# Nanobody variants against ribosomal protein eL30

The target was the eukaryotic large ribosomal subunit protein eL30: MAKKSKKNAGDNINAKLQLVMKSGKYQFGRKSCLKALRTGKGKLVVVSSNCPPIQRSVIEYYAMLSKCGVHDYHGDNNDLGTACGKLFRISCLIITDVGDSDIIKTNE

The starting nanobody, numbered sequentially along its chain, was: EVQLVESGGGLVQPGRSLTLSCAASGFTVSDAIVGWYRQAPGKQRELVAAIVPTTTIYADSVKGRFTISRDNAKNSIYLQMNSLRPEDTALYYCAALLEPSDTTYWGQGTQVTVSS

Co-folded model of the target and the binder:
Amino acid sequence: MAKKSKKNAGDNINAKLQLVMKSGKYQFGRKSCLKALRTGKGKLVVVSSNCPPIQRSVIEYYAMLSKCGVHDYHGDNNDLGTACGKLFRISCLIITDVGDSDIIKTNE
Amino acid sequence: EVQLVESGGGLVQPGRSLTLSCAASGFTVSDAIVGWYRQAPGKQRELVAAIVPTTTIYADSVKGRFTISRDNAKNSIYLQMNSLRPEDTALYYCAALLEPSDTTYWGQGTQVTVSS
């Protein structure tokens, strides 16, 4: 598909996530995200478009306190799960080590 | 059936206090992440306060003035609002996130209007 092969800022996030999955450290799910944020280990949190509102609010609060970025993924929890190469839905994930990815460099 | 019913809103003068109540049925409030949101006309719904397993959280704009609490015996959630300001005017919603469904439930809202 020409749309999937087009290079732009939005299309690059999936490639950056895949590189994190290959070379970085991460955790999935609300409990893991909150734990990493409270202990200051989070580098970036990614939330799906259908992340439950109160879950998103709590994550944003802790991310603000730990100065961790929050990325609103333009896709639902099925799309985010697929982008991470997983067979399960992902409503939120936290990256603790970006590895070789430039997912959080500049303008995030 | 899960229900959240807010009450306690009204018209008050700046500097006064109000207590909002949220009666929950169909689940136990201690088993959920619970909170209060508000939505002013023309604005997005925003978090006011929440109770999470290890702490309570507040929006910066209300910190020190508002207190969220929970009464497990009455299965209810409260928002004590002190030193009210005109910018606190909004429709206030009680919300709960339940496991394992990961479903968010909302009340219908109670209006708080702060004006002279």

All structures and binding effects here were computed, and would need experiments to confirm them.

## CDR2 and CDR3 along the target helices

The first variant combined binder substitutions I57→L + Y58→N + L97→F, and its predicted affinity was lower than that of the starting design. In CDR2, I57 had packed against target V58 and Y61, while Y58 only grazed target Y61. In CDR3, L97 had rested on target P52, I54 and Q55. The variant could not be placed reliably, so the responsible substitution was unclear.

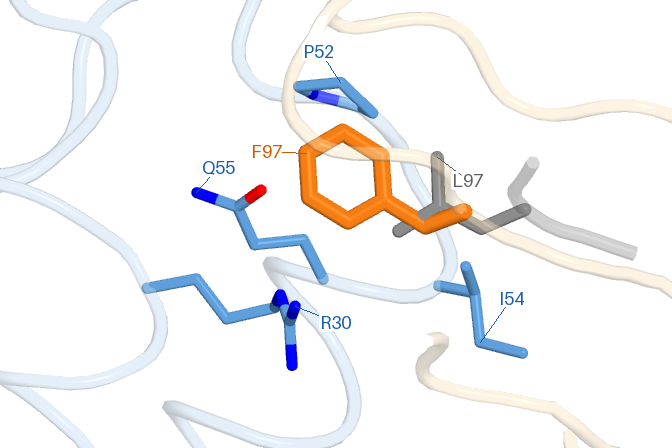
Binder L97→F beside target R30, P52, I54 and Q55, with the old side chain gray, the new one orange and target residues blue. The close-ups each come from a single predicted structure, whose polar contacts are dashed; the text goes by what most predictions agree on, which may be fewer bonds.

E99→Y, in CDR3, decreased predicted affinity. The glutamate had lain against target R30 and formed a salt bridge with it. No dependable pose emerged for the tyrosine variant, but losing the negative charge opposite that arginine was a plausible cause. The starting design remained the incumbent.

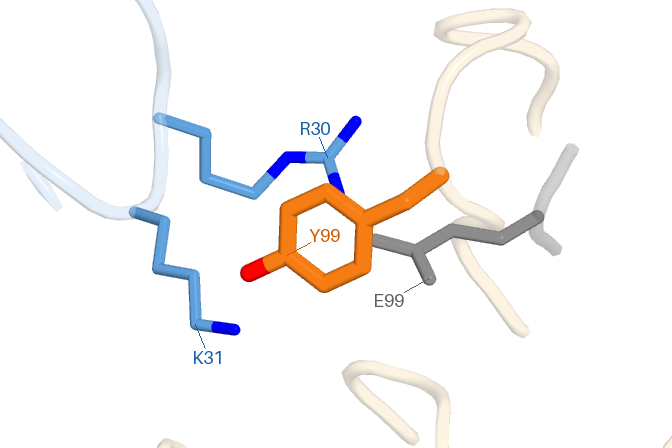
Binder E99→Y with target R30 and K31.

With T55→D + Y58→L + L97→E, predicted affinity increased, and this variant became the incumbent. Binder D55 hydrogen-bonded to target Y62, which threonine had scarcely reached, while L58 stayed at the fringe of target Y61. E97 packed against target P52, P53 and I54 and hydrogen-bonded to the backbone of I54 and Q55. Binder A95 also met target I54. This comparison alone could not apportion the gain.

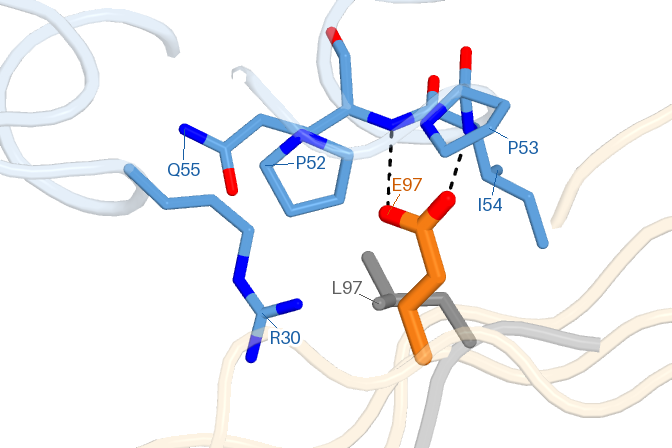
Binder L97→E among target R30, P52, P53, I54 and Q55.

V52→T + I57→V + A96→V left predicted affinity about the same, and the incumbent was kept. Binder T52 covered target V58 as the similarly sized valine had. The shorter V57 retained target V58 and Y61 but lost Y62, and position 96 still only brushed target I54. Elsewhere, binder D55 packed against target Y62 and binder Y37 hydrogen-bonded to the target I54 backbone, perhaps offsetting the loss.

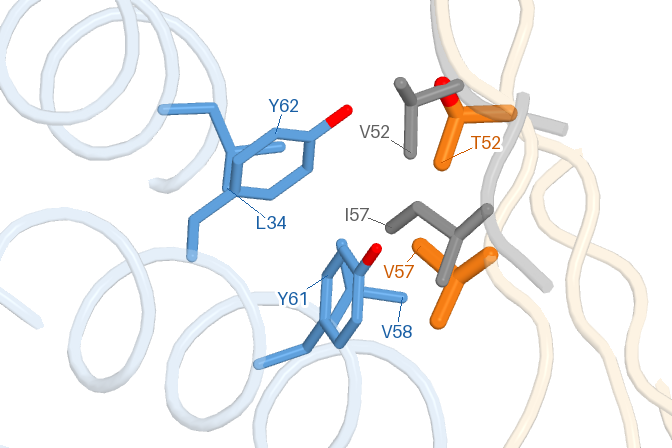
Binder I57→V and V52→T near target L34, V58, Y61 and Y62.

Predicted affinity was higher after E97→L, which was carried forward. Leucine gave up the backbone hydrogen bonds and lay against target R30, P52, I54 and Q55. Binder D102 gained a salt bridge to target R30, although binder K63 lost its hydrogen bond to target Y61 and A95 left target I54. Partly burying a carboxylate probably cost more than its hydrogen bonds repaid. By inference, the earlier gain had come from T55→D, Y58→L or both.

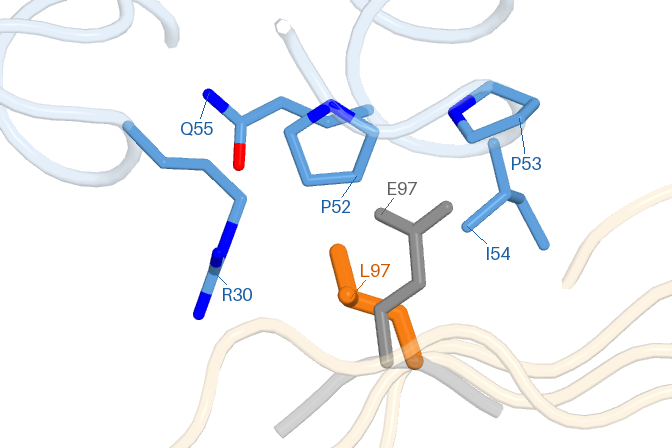
Binder E97→L with target R30, P52, P53, I54 and Q55.

D55→I sharply decreased predicted affinity. Isoleucine still touched target Y62 but could not accept the hydrogen bond that aspartate had, and the salt bridge between binder D102 and target R30 also disappeared. Nonpolar packing appeared to be a poor replacement for a polar partner at this tyrosine, and D55 stayed.

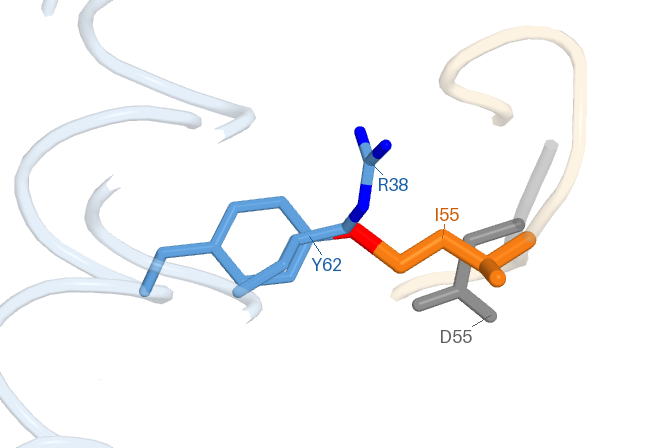
Binder D55→I near target R38 and Y62.

## CDR1 and CDR3 around target I54

For V34→P + V52→W + L97→E, predicted affinity was far lower than the incumbent's. Binder V34 had only skimmed target I54, V52 had sat on target V58, and L97 had covered the patch around target P52 and I54. No trustworthy pose was obtained. Glutamate had already fared worse than leucine at 97; proline might also have distorted the strand, and tryptophan might have crowded the helix.

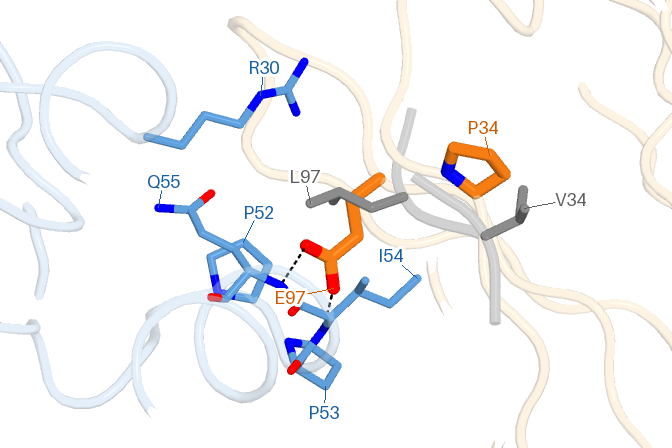
Binder L97→E and V34→P with target R30, P52, P53, I54 and Q55.

On its own, G35→K caused a large decrease in predicted affinity. This CDR1 glycine had made only glancing contact with target I54, and the lysine variant had no reliable placement. The position probably left little room for a side chain, so a residue with almost no contacts could still matter by letting its neighbors approach.

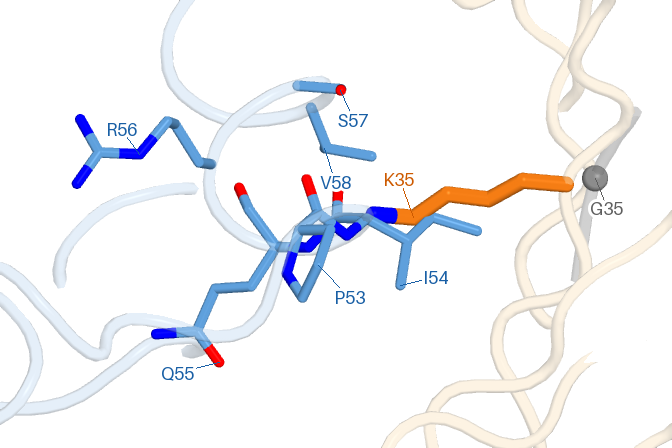
Binder G35→K laid onto the earlier design's pose, beside target P53 through V58.

## CDR2 and CDR3 at the edges of the site

P53→Y + T54→E + T104→Y gave higher predicted affinity, and all three entered the incumbent. Binder P53 had lacked a steady contact, whereas Y53 hydrogen-bonded to target R30 and packed against K31 and L34. Y104 spanned target P52 and P53, where threonine had reached only the latter; aromatic rings often stack well on prolines. E54 made no lasting contact, but neighboring D55 gained a salt bridge to target R38. The tyrosines were plausible contributors, though neither was introduced alone.

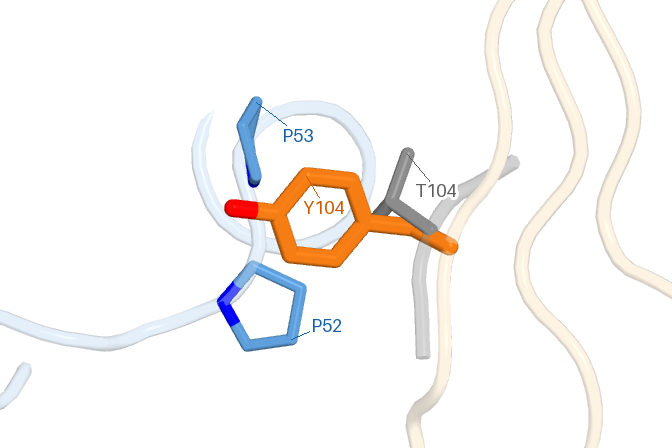
Binder T104→Y beside target P52 and P53.

Predicted affinity decreased steeply with G35→R + V52→T + L97→K. Binder G35 and L97 had both bordered target I54, and V52 had contacted target V58. The variant yielded no credible pose. Since T52 had been tolerated in another combination, the long, positive side chains near a nonpolar patch were the likelier cause.

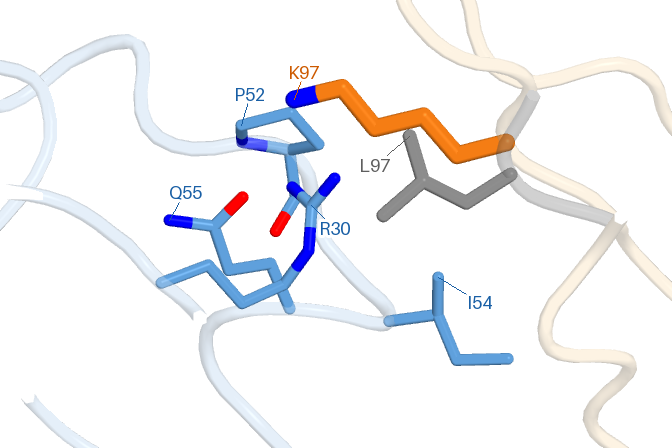
Binder L97→K superimposed on the earlier design's pose, with target R30, P52, I54 and Q55.

The variant Y53→D + L58→Y + Y104→D had much lower predicted affinity. Binder D53 formed a salt bridge with target R38 in place of the tyrosine's contacts with R30, K31 and L34. D104 touched target P52 and I54 and hydrogen-bonded to the I54 backbone, while Y58 remained peripheral. Binder I33 lost target I54, and D102 lost its bridge to target R30. New contacts, including a bridge from binder E99 to target K31, apparently could not compensate.

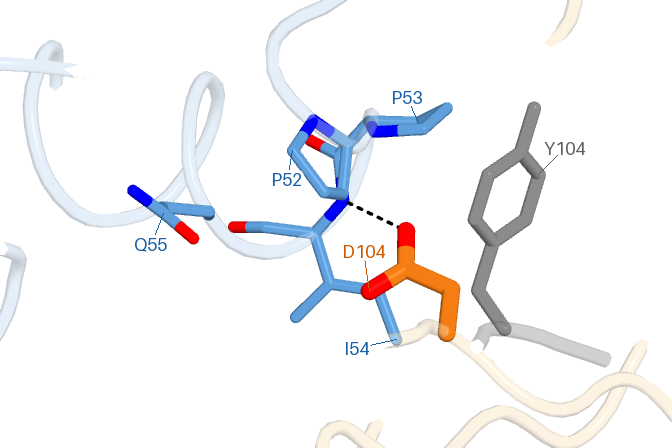
Binder Y104→D with target P52, P53, I54 and Q55.

## CDR1 and the CDR2 loop near target R38 and Y62

After V34→A + G35→L + D55→E, predicted affinity was far lower. Binder V34 and G35 had lightly touched target I54, and D55 had engaged both target R38 and Y62. The new contacts could not be established. Glutamate kept the charge but added length, while leucine filled the space left by glycine, so either might have disturbed the fit.

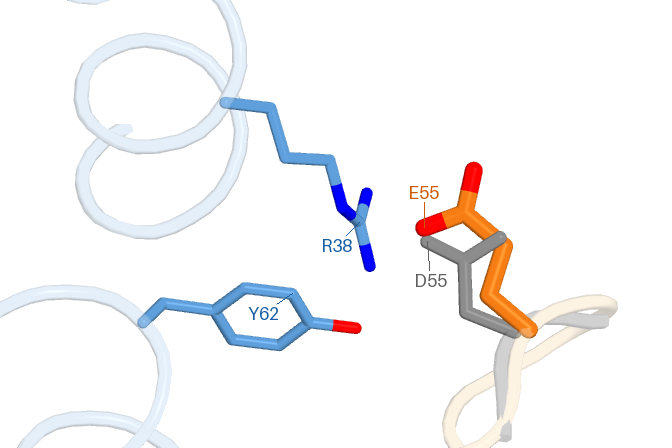
Binder D55→E laid onto the earlier design's pose, near target R38 and Y62.

G35→F + Y53→P + D55→W greatly decreased predicted affinity. These substitutions removed the binder tyrosine that had met target R30, K31 and L34, along with the aspartate that had linked target R38 and Y62. No convincing pose remained. The result was consistent with crowding at binder position 35, but did not isolate it.

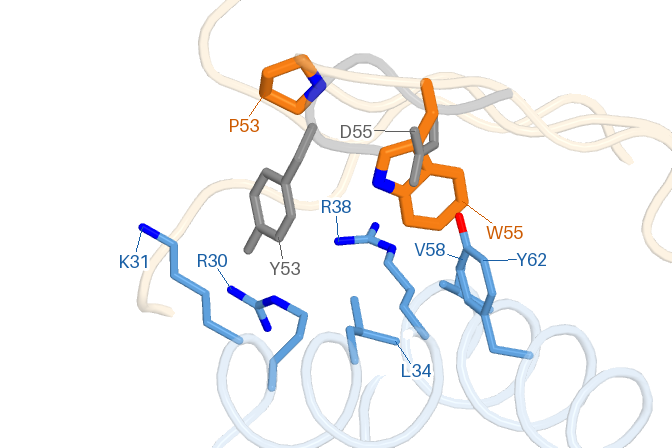
Binder D55→W and Y53→P overlaid on the earlier design's pose, with target R30, K31, L34, R38, V58 and Y62.

## The loops facing target R30 and P52

With Y53→E + E99→G + D102→Q, predicted affinity was much lower. Binder E53 paired with target R38 instead of covering K31 and L34. G99 offered target R30 only a backbone hydrogen bond, and Q102 packed against target P52 and hydrogen-bonded to S91. The CDR3 salt bridges to target R30 were gone, a likely cost given the earlier result for E99→Y.

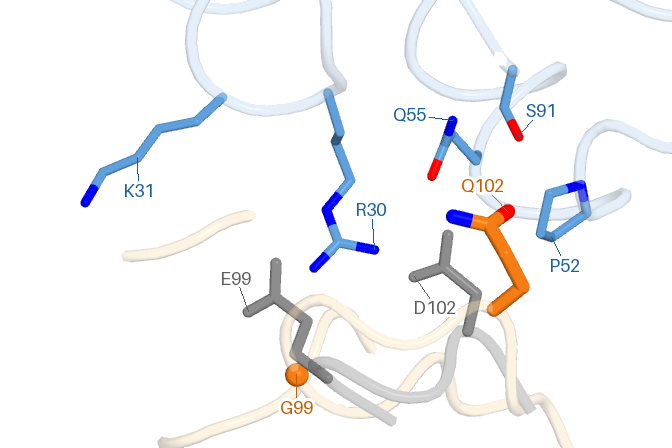
Binder D102→Q and E99→G among target R30, K31, P52, Q55 and S91.

Y53→P + D102→Y + Y104→D brought a large decrease in predicted affinity. Binder P53 made a backbone hydrogen bond to target R38, while D55 lost its bridge to that arginine. Y102 merely grazed target R30, which aspartate had paired with. D104 contacted target P52, P53 and I54, including a hydrogen bond to the I54 backbone, but this seemingly did not repay the lost aromatic and charged contacts.

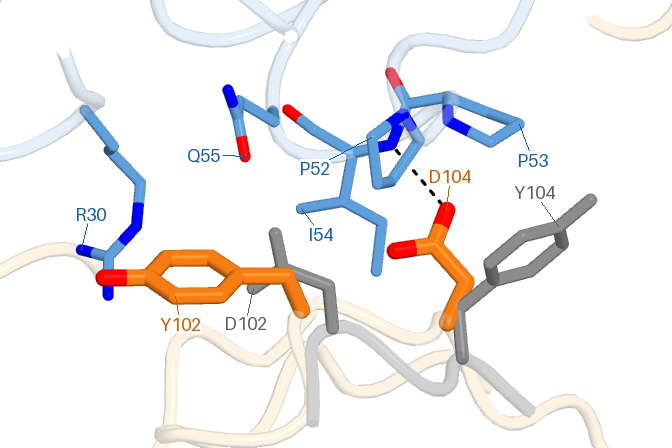
Binder Y104→D and D102→Y with target R30, P52, P53, I54 and Q55.

Predicted affinity was far lower with L97→D alone. Aspartate kept contact with target I54 and gained a salt bridge to R30, but no longer covered P52. Binder Y53 lost its hydrogen bond to target R30, while D102 gained one to target S91. As with glutamate, a new polar interaction seemed to be worth less here than leucine's nonpolar packing.

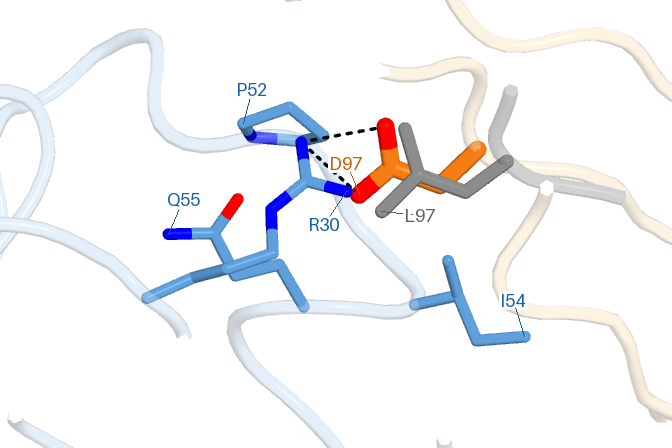
Binder L97→D beside target R30, P52, I54 and Q55.

For V34→M + Y53→D + Y104→A, predicted affinity decreased. Binder M34 remained marginal to target I54, D53 again traded the tyrosine's contacts for a bridge to target R38, and A104 hardly reached target P52 or I54. Binder V52 replaced I57 against target Y62, and E99 gained packing and a salt bridge with target K31. Loss of the aromatic contacts probably outweighed those additions.

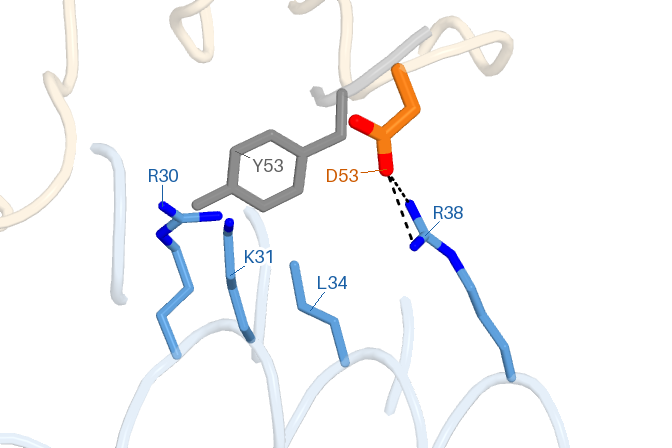
Binder Y53→D near target R30, K31, L34 and R38.

## The whole interface

The best design carried P53→Y + T54→E + T55→D + Y58→L + T104→Y. Its predicted affinity was far higher than the starting design's, and its interface was modelled with moderate confidence.

Its sequence was: EVQLVESGGGLVQPGRSLTLSCAASGFTVSDAIVGWYRQAPGKQRELVAAIVYEDTILADSVKGRFTISRDNAKNSIYLQMNSLRPEDTALYYCAALLEPSDTYYWGQGTQVTVSS

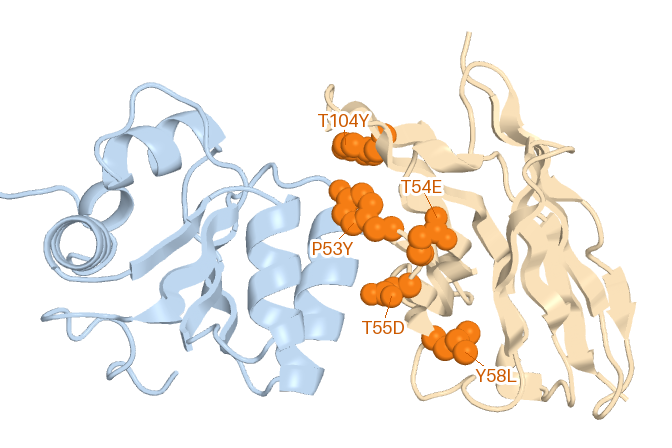
The whole final complex, with the target pale blue, the binder pale orange and side chains that differ from the start as orange spheres.

The predictions favored nonpolar and aromatic cover for target P52, P53 and I54, supplied by binder I33, L97, Y104 and W106. Framework Y37 and L47 met target S57, and binder V52 and I57 continued along the helix bearing target V58, Y61 and Y62, where conservative changes were tolerated in one combination. I33 and these framework residues were never varied.

Around that patch, the favored binder placed acidic E99 and D102 opposite target R30, D55 between target R38 and Y62, and Y53 against target R30, K31 and L34. Single substitutions supported G35, D55, L97 and E99, whereas the case for Y53, D102 and Y104 rested on combinations. The predictions argued against a large side chain at binder position 35, a charge at 97, a nonpolar residue at 55, or removing the acids facing target R30. They also disfavored giving up Y53 or Y104, even when the replacement formed a new salt bridge or hydrogen bond.